The starting design is a nanobody that lies against a mostly helical face of Mini-ribonuclease 3 from Eubacteriales. All structures and binding effects described here come from computation, and none is an experimental result.

Target sequence: MELFKNINADYKTLNSLALAFIGDTIFDLLTRGMIVAEGNAPVNKMHKKAKSIVNATSQSKMYSAIEDMLSEEELAVLKRGRNAKSHTSAKNQSIVDYRRATGVEALFGYLYLKGEYERIEELFNIGLNEIGEKNEEKTR

Starting nanobody: QVQLVESGGGLVQAEGSLRLSCLVSGDIFRISAMGWYRQAPGKQREFVARISSIGNTKYADSVRGRFTISKDNSKKTLYLQMGSLQPEDTAVYYCRLISFSSYWGQGTQVTVSS

A model of the two together, with the target as the first chain:
């Protein structure tokens, strides 16, 4: 995943909201890549599945799923993103979920700009696996 | 193709120990999180332990302090060291490699007699 290798951004000095800005795109790319890798399906079903994953509630669950699997450096990035001041959360959404989702996106943006592509994929898979297991338990 | 082969299960008395192994074929082993799951008769499969590529671990509350998960990248082998075993630990234990397509082993039986 060496997109934009000529981007000269200093991941150490970008603020958390800037990291989340690019991390949102990285998370969405991984989500859509996974959906396409499952094979052909009606496009409306693919969009619906992407929406079920790329949202504050799911990303807040992702936060919980990966929190204990992070290095000290990664955990610091996650928590700074969660604590970042933002007043853009939509009404009727949990502010806790929105902030935790921002933390996940900031972490993904940080790791992407750092070049840790395999680590991003690993964390994404851990998070989706844990969310998927909980959903399977409900349907069994 | 990624294949996972568990071994090391068996019959053991309560308070005993076992070490499970899971040999993984394929280059994806090094970069993937891995875990152990178990299924007792008549119950749902449950999480036991997980380890990330950088060595962070997570345990189910029921096994914390008694079980230790580890990886050996050079041998492409995942381990579960099980100590202070109790009859409630009796189950089929499954190795899992966590990826987009998640891979499972066929399982190894652990039976703990009282």
């Amino acid at each position: 995943m060496e997109l934009f290798k000529n981007i000269n951004a200093d991941y150490k000095t970008l603020n958390s909201l800037a990291l989340a800005f690019i991390g949102d795109t990285i998370f969405d790319l991984l989500t859509r890549g996974m959906i396409v890798a499952e094979g052909n399906a009606p496009v409306n079903k693919m969009h619906k599945k992407a929406k079920s994953i790329v949202n504050a509630t799911s990303q807040s669950k992702m936060y919980s799923a990966i929190e204990d699997m992070l290095s000290e450096e990664e955990l610091a990035v996650l928590k700074r993103g969660r604590n970042a001041k933002s007043h853009t959360s939509a009404k009727n959404q949990s502010i806790v979920d929105y902030r935790r989702a921002t933390g996940v996106e900031a972490l993904f943006g940080y790791l992407y700009l750092k070049g840790e592509y395999e680590r991003i994929e690993e964390l994404f898979n851990i998070g989706l696996n844990e969310i998927g297991e909980k959903n399977e338990e409900k349907t069994r | 193709q990624v294949q996972l082969v568990e071994s090391g299960g068996g019959l053991v008395q309560a308070e005993g120990s076992l070490r499970l192994s899971c040999l993984v074929s394929g280059d994806i082993f090094r970069i993937s999180a891995m875990g152990w799951y178990r299924q007792a008769p008549g119950k749902q499969r449950e999480f036991v332990a997980r380890i990330s590529s950088i060595g962070n671990t997570k345990y189910a509350d029921s096994v914390r302090g008694r079980f230790t998960i580890s990886k050996d990248n050079s041998k492409k082998t995942l381990y579960l060291q099980m100590g202070s075993l109790q009859p409630e630990d009796t189950a089929v234990y499954y190795c899992r490699l966590i990826s987009f397509s998640s891979y499972w082993g066929q399982g190894t039986q652990v039976t703990v007699s009282s």

Numbering runs sequentially along each chain, without an antibody scheme. In the nanobody's CDR1, I31 rests on target E118, and A33 lies against E122 and I126, with a backbone hydrogen bond to E122. In CDR2, R50, S52 and N56 gather around target M69, I54 touches S71 and R119, and S53 hydrogen bonds to E122. Nanobody R50 and K58 form salt bridges with target E130, while framework Y37 and CDR3 R96 engage N129 and E133. Further along CDR3, I98 covers target N125 and N129, and F100 sits among M34, E121, F124 and N125.

Each mutant is built on, and compared with, the working design, meaning the best one so far.

## Mutant 1: I54A/N56R

With I54A/N56R in CDR2, predicted binding is weaker. Nanobody I54 had rested on target S71 and R119, while N56 touched M69 and hydrogen bonded to the L70 backbone. The mutant has no reliable pose. Alanine offers less packing surface and arginine needs more room, so either could be responsible.

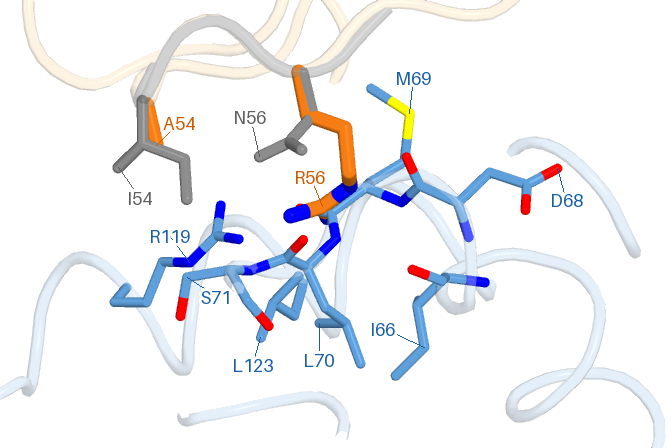
I54A/N56R laid onto the earlier pose near target M69, L70, S71 and R119, with old side chains gray, new ones orange and target residues blue. Throughout, dashed lines are the polar contacts of just the one model drawn; only those that persist from model to model count as bonds in the text.

## Mutant 2: S53H

S53H is predicted to impair binding. The CDR2 serine hydrogen bonds to target E122 through both backbone and side chain, and with histidine the model cannot place the nanobody with confidence. A bulky ring probably cannot reproduce the close approach of a small hydroxyl to the carboxylate.

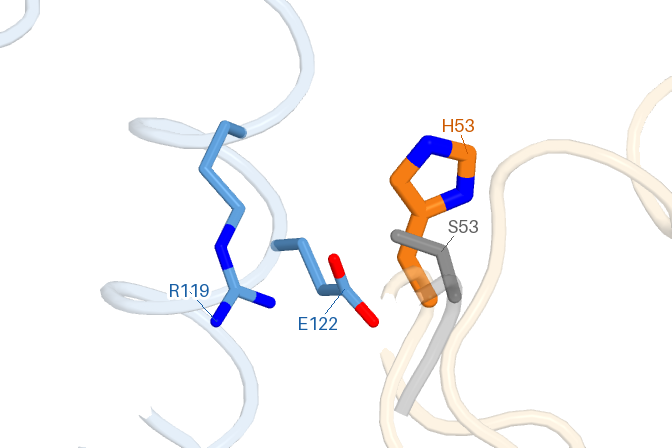
S53H overlaid on the earlier pose, beside target R119 and E122.

## Mutant 3: I54D/K58I

The CDR2 pair I54D/K58I weakens predicted binding. It puts a charge where isoleucine met target S71 and R119, and removes the lysine that paired with E130. No dependable pose emerges, and the two costs cannot be separated.

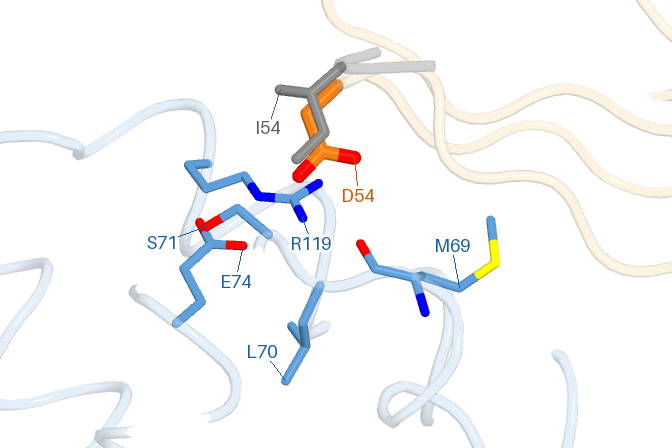
I54D on the earlier pose, near target S71, E74 and R119.

## Mutant 4: S52A

Predicted binding is much stronger with S52A, which becomes the working design. Alanine lies against target M69 as serine did, but its CDR2 neighbours shift. Nanobody R50 gives up packing on I126 and gains a salt bridge to E133, I54 reaches L70, and N56 adds a hydrogen bond to the D68 backbone. A methyl group plausibly suits the methionine better than a hydroxyl does, letting the loop settle.

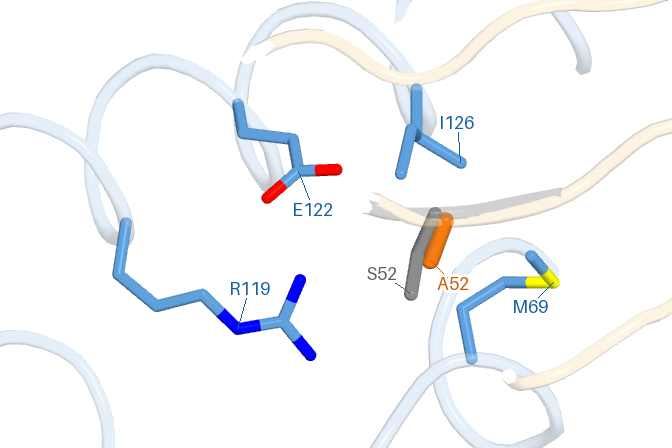
S52A among target M69, R119, E122 and I126.

## Mutant 5: N56G/S102N

N56G/S102N is predicted to impair binding severely. Nanobody N56 had touched target M69 and bonded to the backbone of D68 and L70, whereas S102 in CDR3 had no consistent partner. The mutant's pose is uncertain, but the earlier contacts make position 56 the likelier cause.

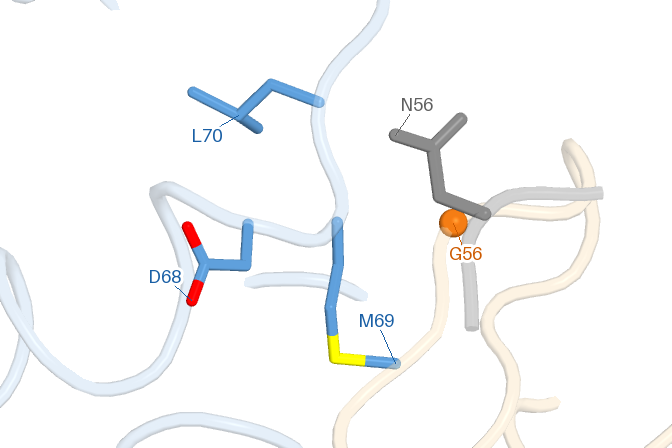
N56G beside target D68, M69 and L70.

## Mutant 6: N56G

N56G alone also leaves predicted binding far weaker, so this replacement needs no help from S102N to do harm. Glycine only grazes target D68 and M69, losing the asparagine's packing and hydrogen bonds, and renewed contact between nanobody R50 and target I126 does not compensate. The position appears to need a side chain, and glycine may also loosen CDR2.

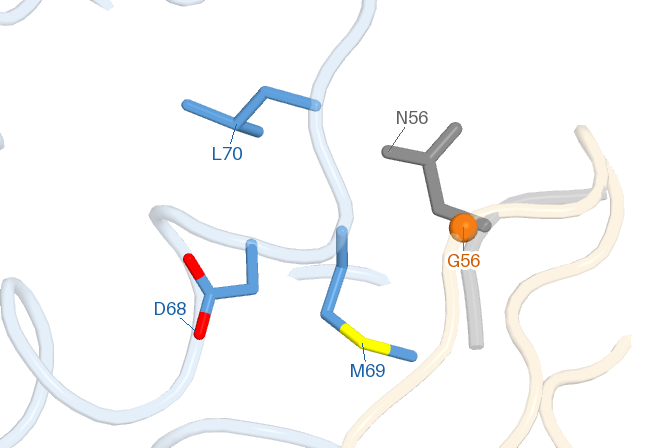
The single replacement N56G at target D68, M69 and L70.

## Mutant 7: K58E

For K58E, predicted binding is much weaker. The lysine formed a salt bridge with target E130, and glutamate would bring like charges together there. That repulsion is a reasonable inference, though the mutant gives no trustworthy pose to check it against.

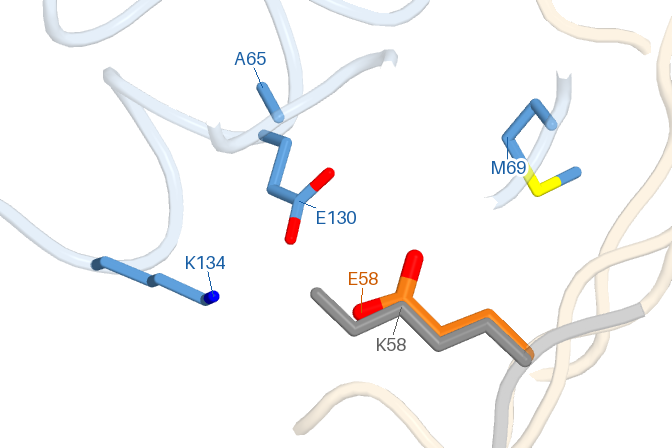
K58E near target M69, E130 and K134.

## Mutant 8: S32N/N56K

S32N/N56K is predicted to improve binding, and both replacements enter the working design. In CDR1, position 32 only brushes target E122 before and after. K56 trades the asparagine's hydrogen bonds for packing on M69 and L70, presumably through its long aliphatic stem, while nanobody A52 eases away from M69. Those hydrogen bonds therefore look dispensable if a side chain still covers this target loop. Neither replacement is tested alone, so the gain belongs to the pair.

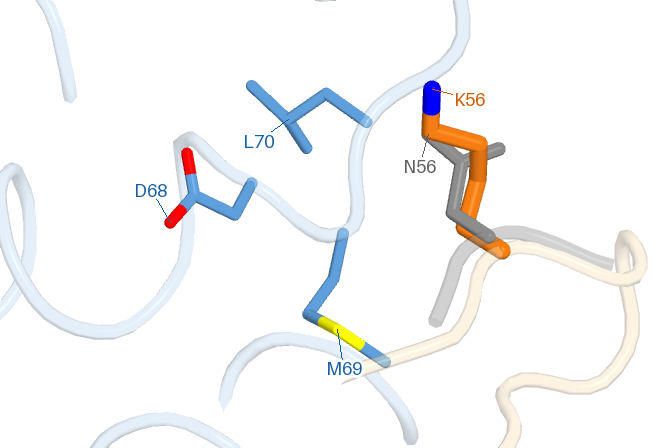
N56K alongside target D68, M69 and L70.

## Mutant 9: S99N

S99N leaves predicted binding essentially unchanged. Serine and asparagine at this CDR3 position both make only glancing contact with target N125, so the amide seems to add nothing. The working design keeps S99.

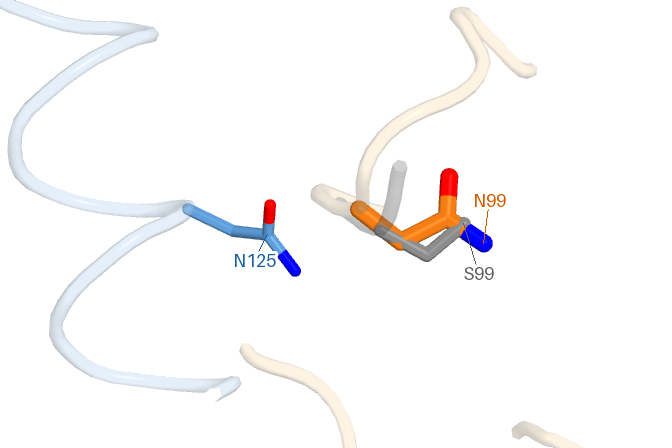
S99N next to target N125.

## Mutant 10: A52F

With A52F, predicted binding is far weaker. Nanobody A52 lightly touches target M69, R119, E122 and I126, which might suggest a gap to fill. Phenylalanine, however, yields no convincing pose, and the space is probably too tight for a ring.

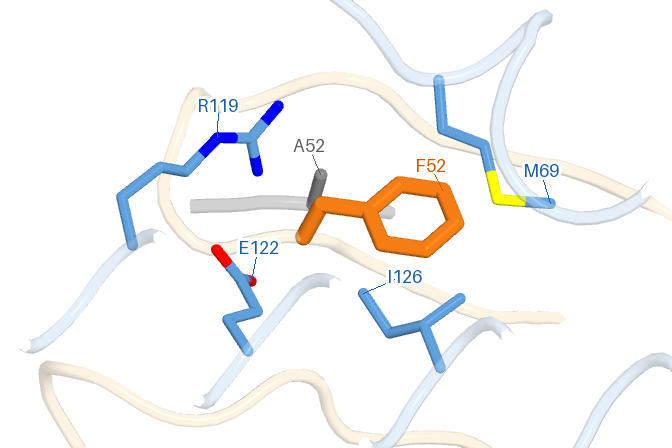
A52F surrounded by target M69, R119, E122 and I126.

## Mutant 11: A52F/R96Y

A52F/R96Y is likewise predicted to impair binding greatly, again without a reliable pose. Besides enlarging position 52, it removes the CDR3 arginine that hydrogen bonded to target N129 and paired with E133. Since A52F is already so costly alone, little can be learned about Y96.

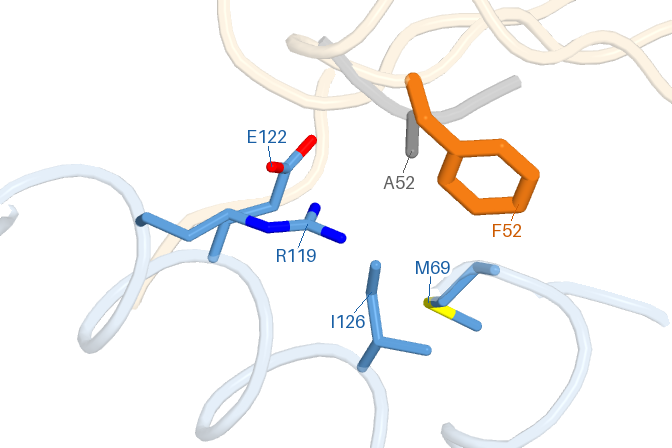
A52F from the double mutant, near target M69, R119, E122 and I126.

## Mutant 12: I31R/I98Y

Predicted binding is about the same with I31R/I98Y, and the pair is not adopted. R31 rests on target E118 as isoleucine did, without forming a salt bridge, and Y98 keeps the contacts with N125 and N129. Nanobody A52 regains M69, but Y37 and R50 lose their hold on E133. Both positions seem to accommodate larger residues, although gains and losses may be cancelling.

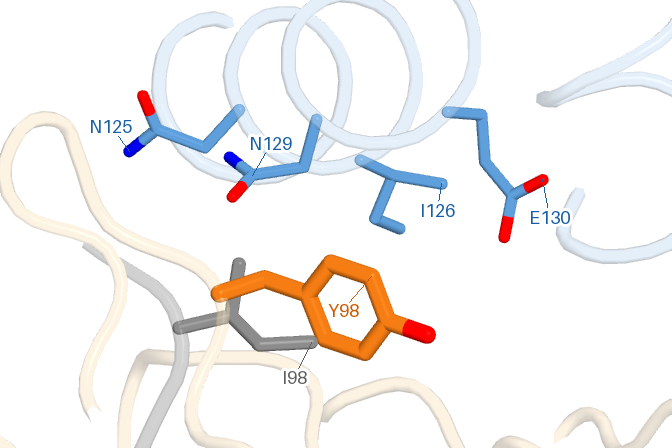
I98Y over target N125, I126, N129 and E130.

## Mutant 13: I54T/S99E

I54T/S99E makes predicted binding much weaker. Where I54 lay against target L70, S71 and R119, the smaller, more polar threonine only skims M69 and R119. E99 remains marginal at N125, though it adds negative charge near an acidic helix. The salt bridge from nanobody R50 to target E133 also goes, as does F100's packing on E121. Either replacement could contribute.

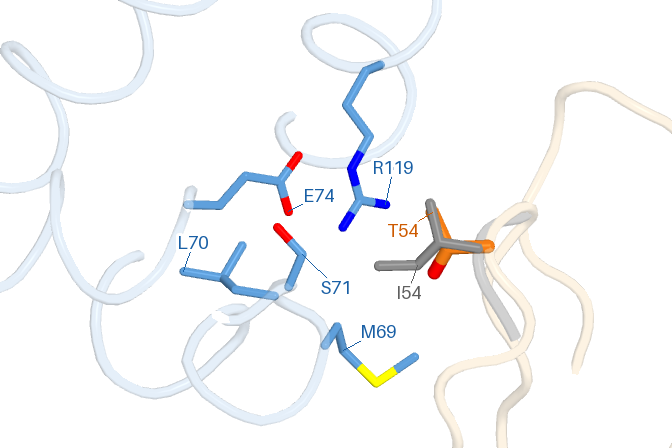
I54T near target M69, L70, S71 and R119.

## Mutant 14: I31T/F100Y

Predicted binding is stronger with I31T/F100Y, and this mutant becomes the working design. T31 retains the CDR1 contact with target E118. Y100 preserves the ring's packing on M34, E121, F124 and N125 and adds a hydrogen bond to E121. Tyrosine's hydroxyl suits a hydrophobic patch with an acid at its edge, but the pairing leaves its share of the gain unknown.

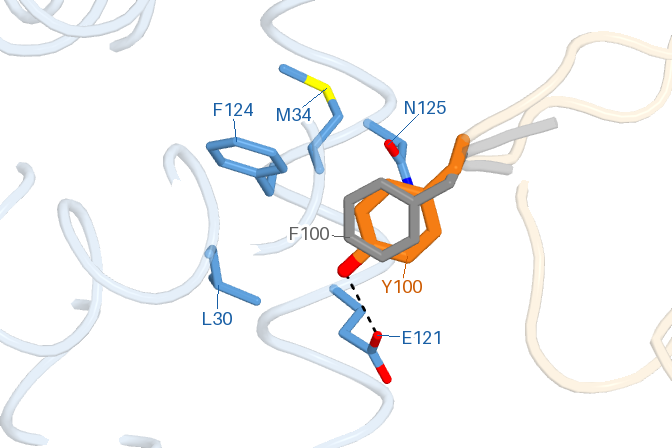
F100Y among target L30, M34, E121, F124 and N125.

## Mutant 15: N32R/I54V

N32R/I54V is predicted to impair binding. R32 forms a salt bridge with target E118, where asparagine had only brushed E122, and the backbone of nanobody Y100 gains a hydrogen bond to N125. V54, however, keeps only R119 and loses L70 and S71. The lost packing may outweigh the new polar contacts.

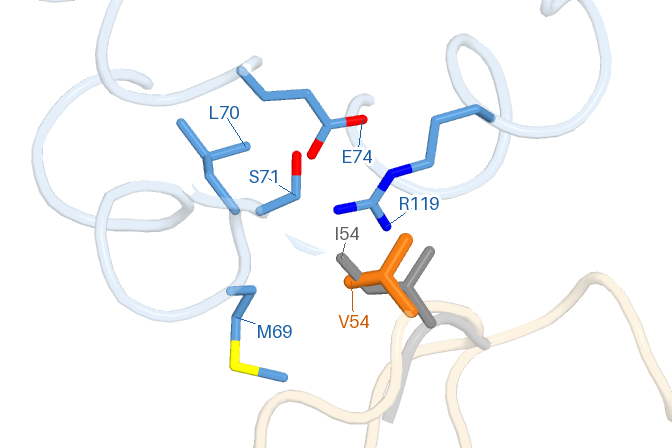
I54V beside target L70, S71 and R119.

## Mutant 16: A52S/S102N

Under A52S/S102N, predicted binding is weaker. The restored serine only lightly meets target M69, R119 and E122, and nanobody R50 also loses its packing on M69. N102 makes a faint contact with target E136. The result agrees with the earlier preference for alanine at 52, though S102N may play a part.

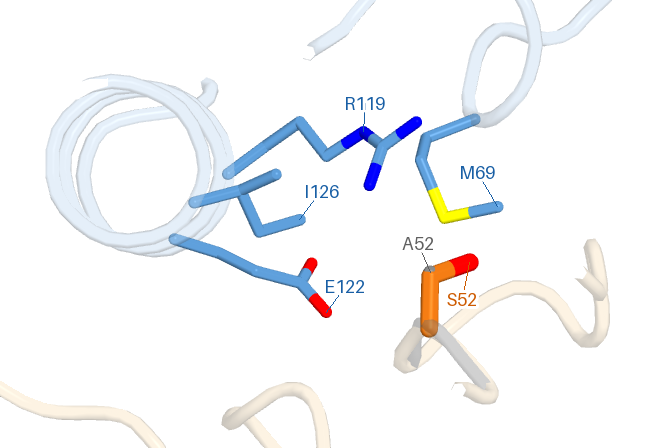
A52S near target M69, R119, E122 and I126.

## Mutant 17: I54V/R96Q

I54V/R96Q gives weaker predicted binding. Valine again holds target R119 but falls short of L70 and S71. Q96 keeps the hydrogen bond to N129 but, being neutral, loses the salt bridge to E133. Both losses plausibly matter, and the working design stands.

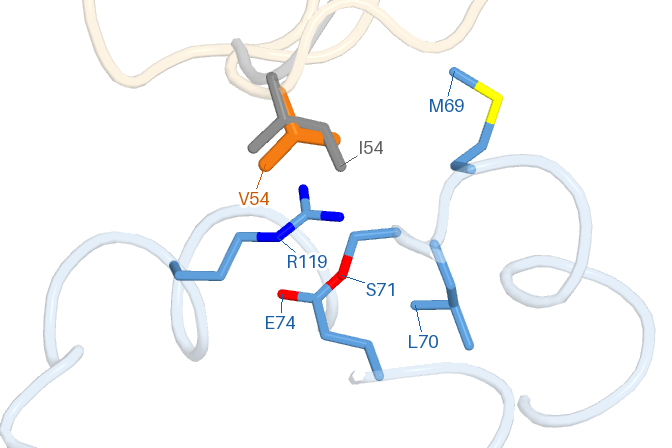
I54V from this pair, facing target L70, S71 and R119.

## The resulting design and the target's preferences

The best design overall is mutant 14, which carries I31T/S32N/S52A/N56K/F100Y relative to the start. Its predicted binding is much stronger than the starting design's, and its interface is modelled with confidence.

Final nanobody: QVQLVESGGGLVQAEGSLRLSCLVSGDIFRTNAMGWYRQAPGKQREFVARIASIGKTKYADSVRGRFTISKDNSKKTLYLQMGSLQPEDTAVYYCRLISYSSYWGQGTQVTVSS

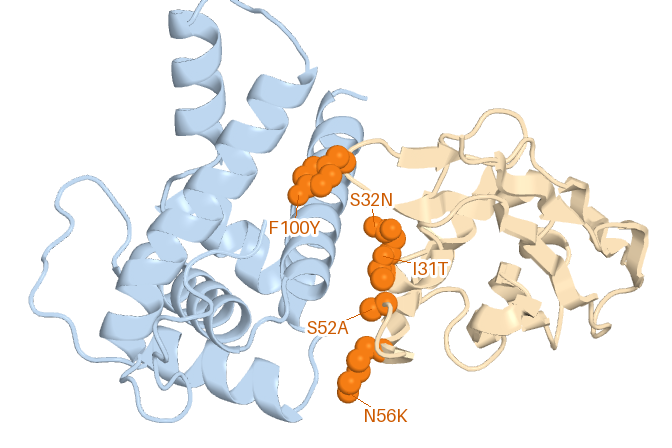
The whole final complex, with the target pale blue, the nanobody pale orange and side chains that differ from the start as orange spheres.

Around the target loop at M69, L70 and S71, the predictions favor closely fitted packing from CDR2. Nanobody position 52 does best with alanine, ahead of serine and phenylalanine. Position 56 needs a side chain against the loop, with lysine in the best design. Isoleucine is favored at 54, since every mutant that changes it has weaker predicted binding, although each also carries a second replacement.

Along the target's acidic helix, the predictions favor a small hydrogen bonding residue, S53, at E122, and positive side chains from R50, K58 and R96 at E130 and E133. The evidence is most direct for S53 and K58. An aromatic ring at nanobody position 100 covers the target's M34 and F124 patch throughout, and tyrosine there can also bond to E121. Positions 31, 32, 98 and 99 appear more tolerant.

The predictions argue against bulky rings at nanobody positions 52 and 53, glycine at 56, an acid at 58, and shortening I54, even when a new salt bridge forms elsewhere.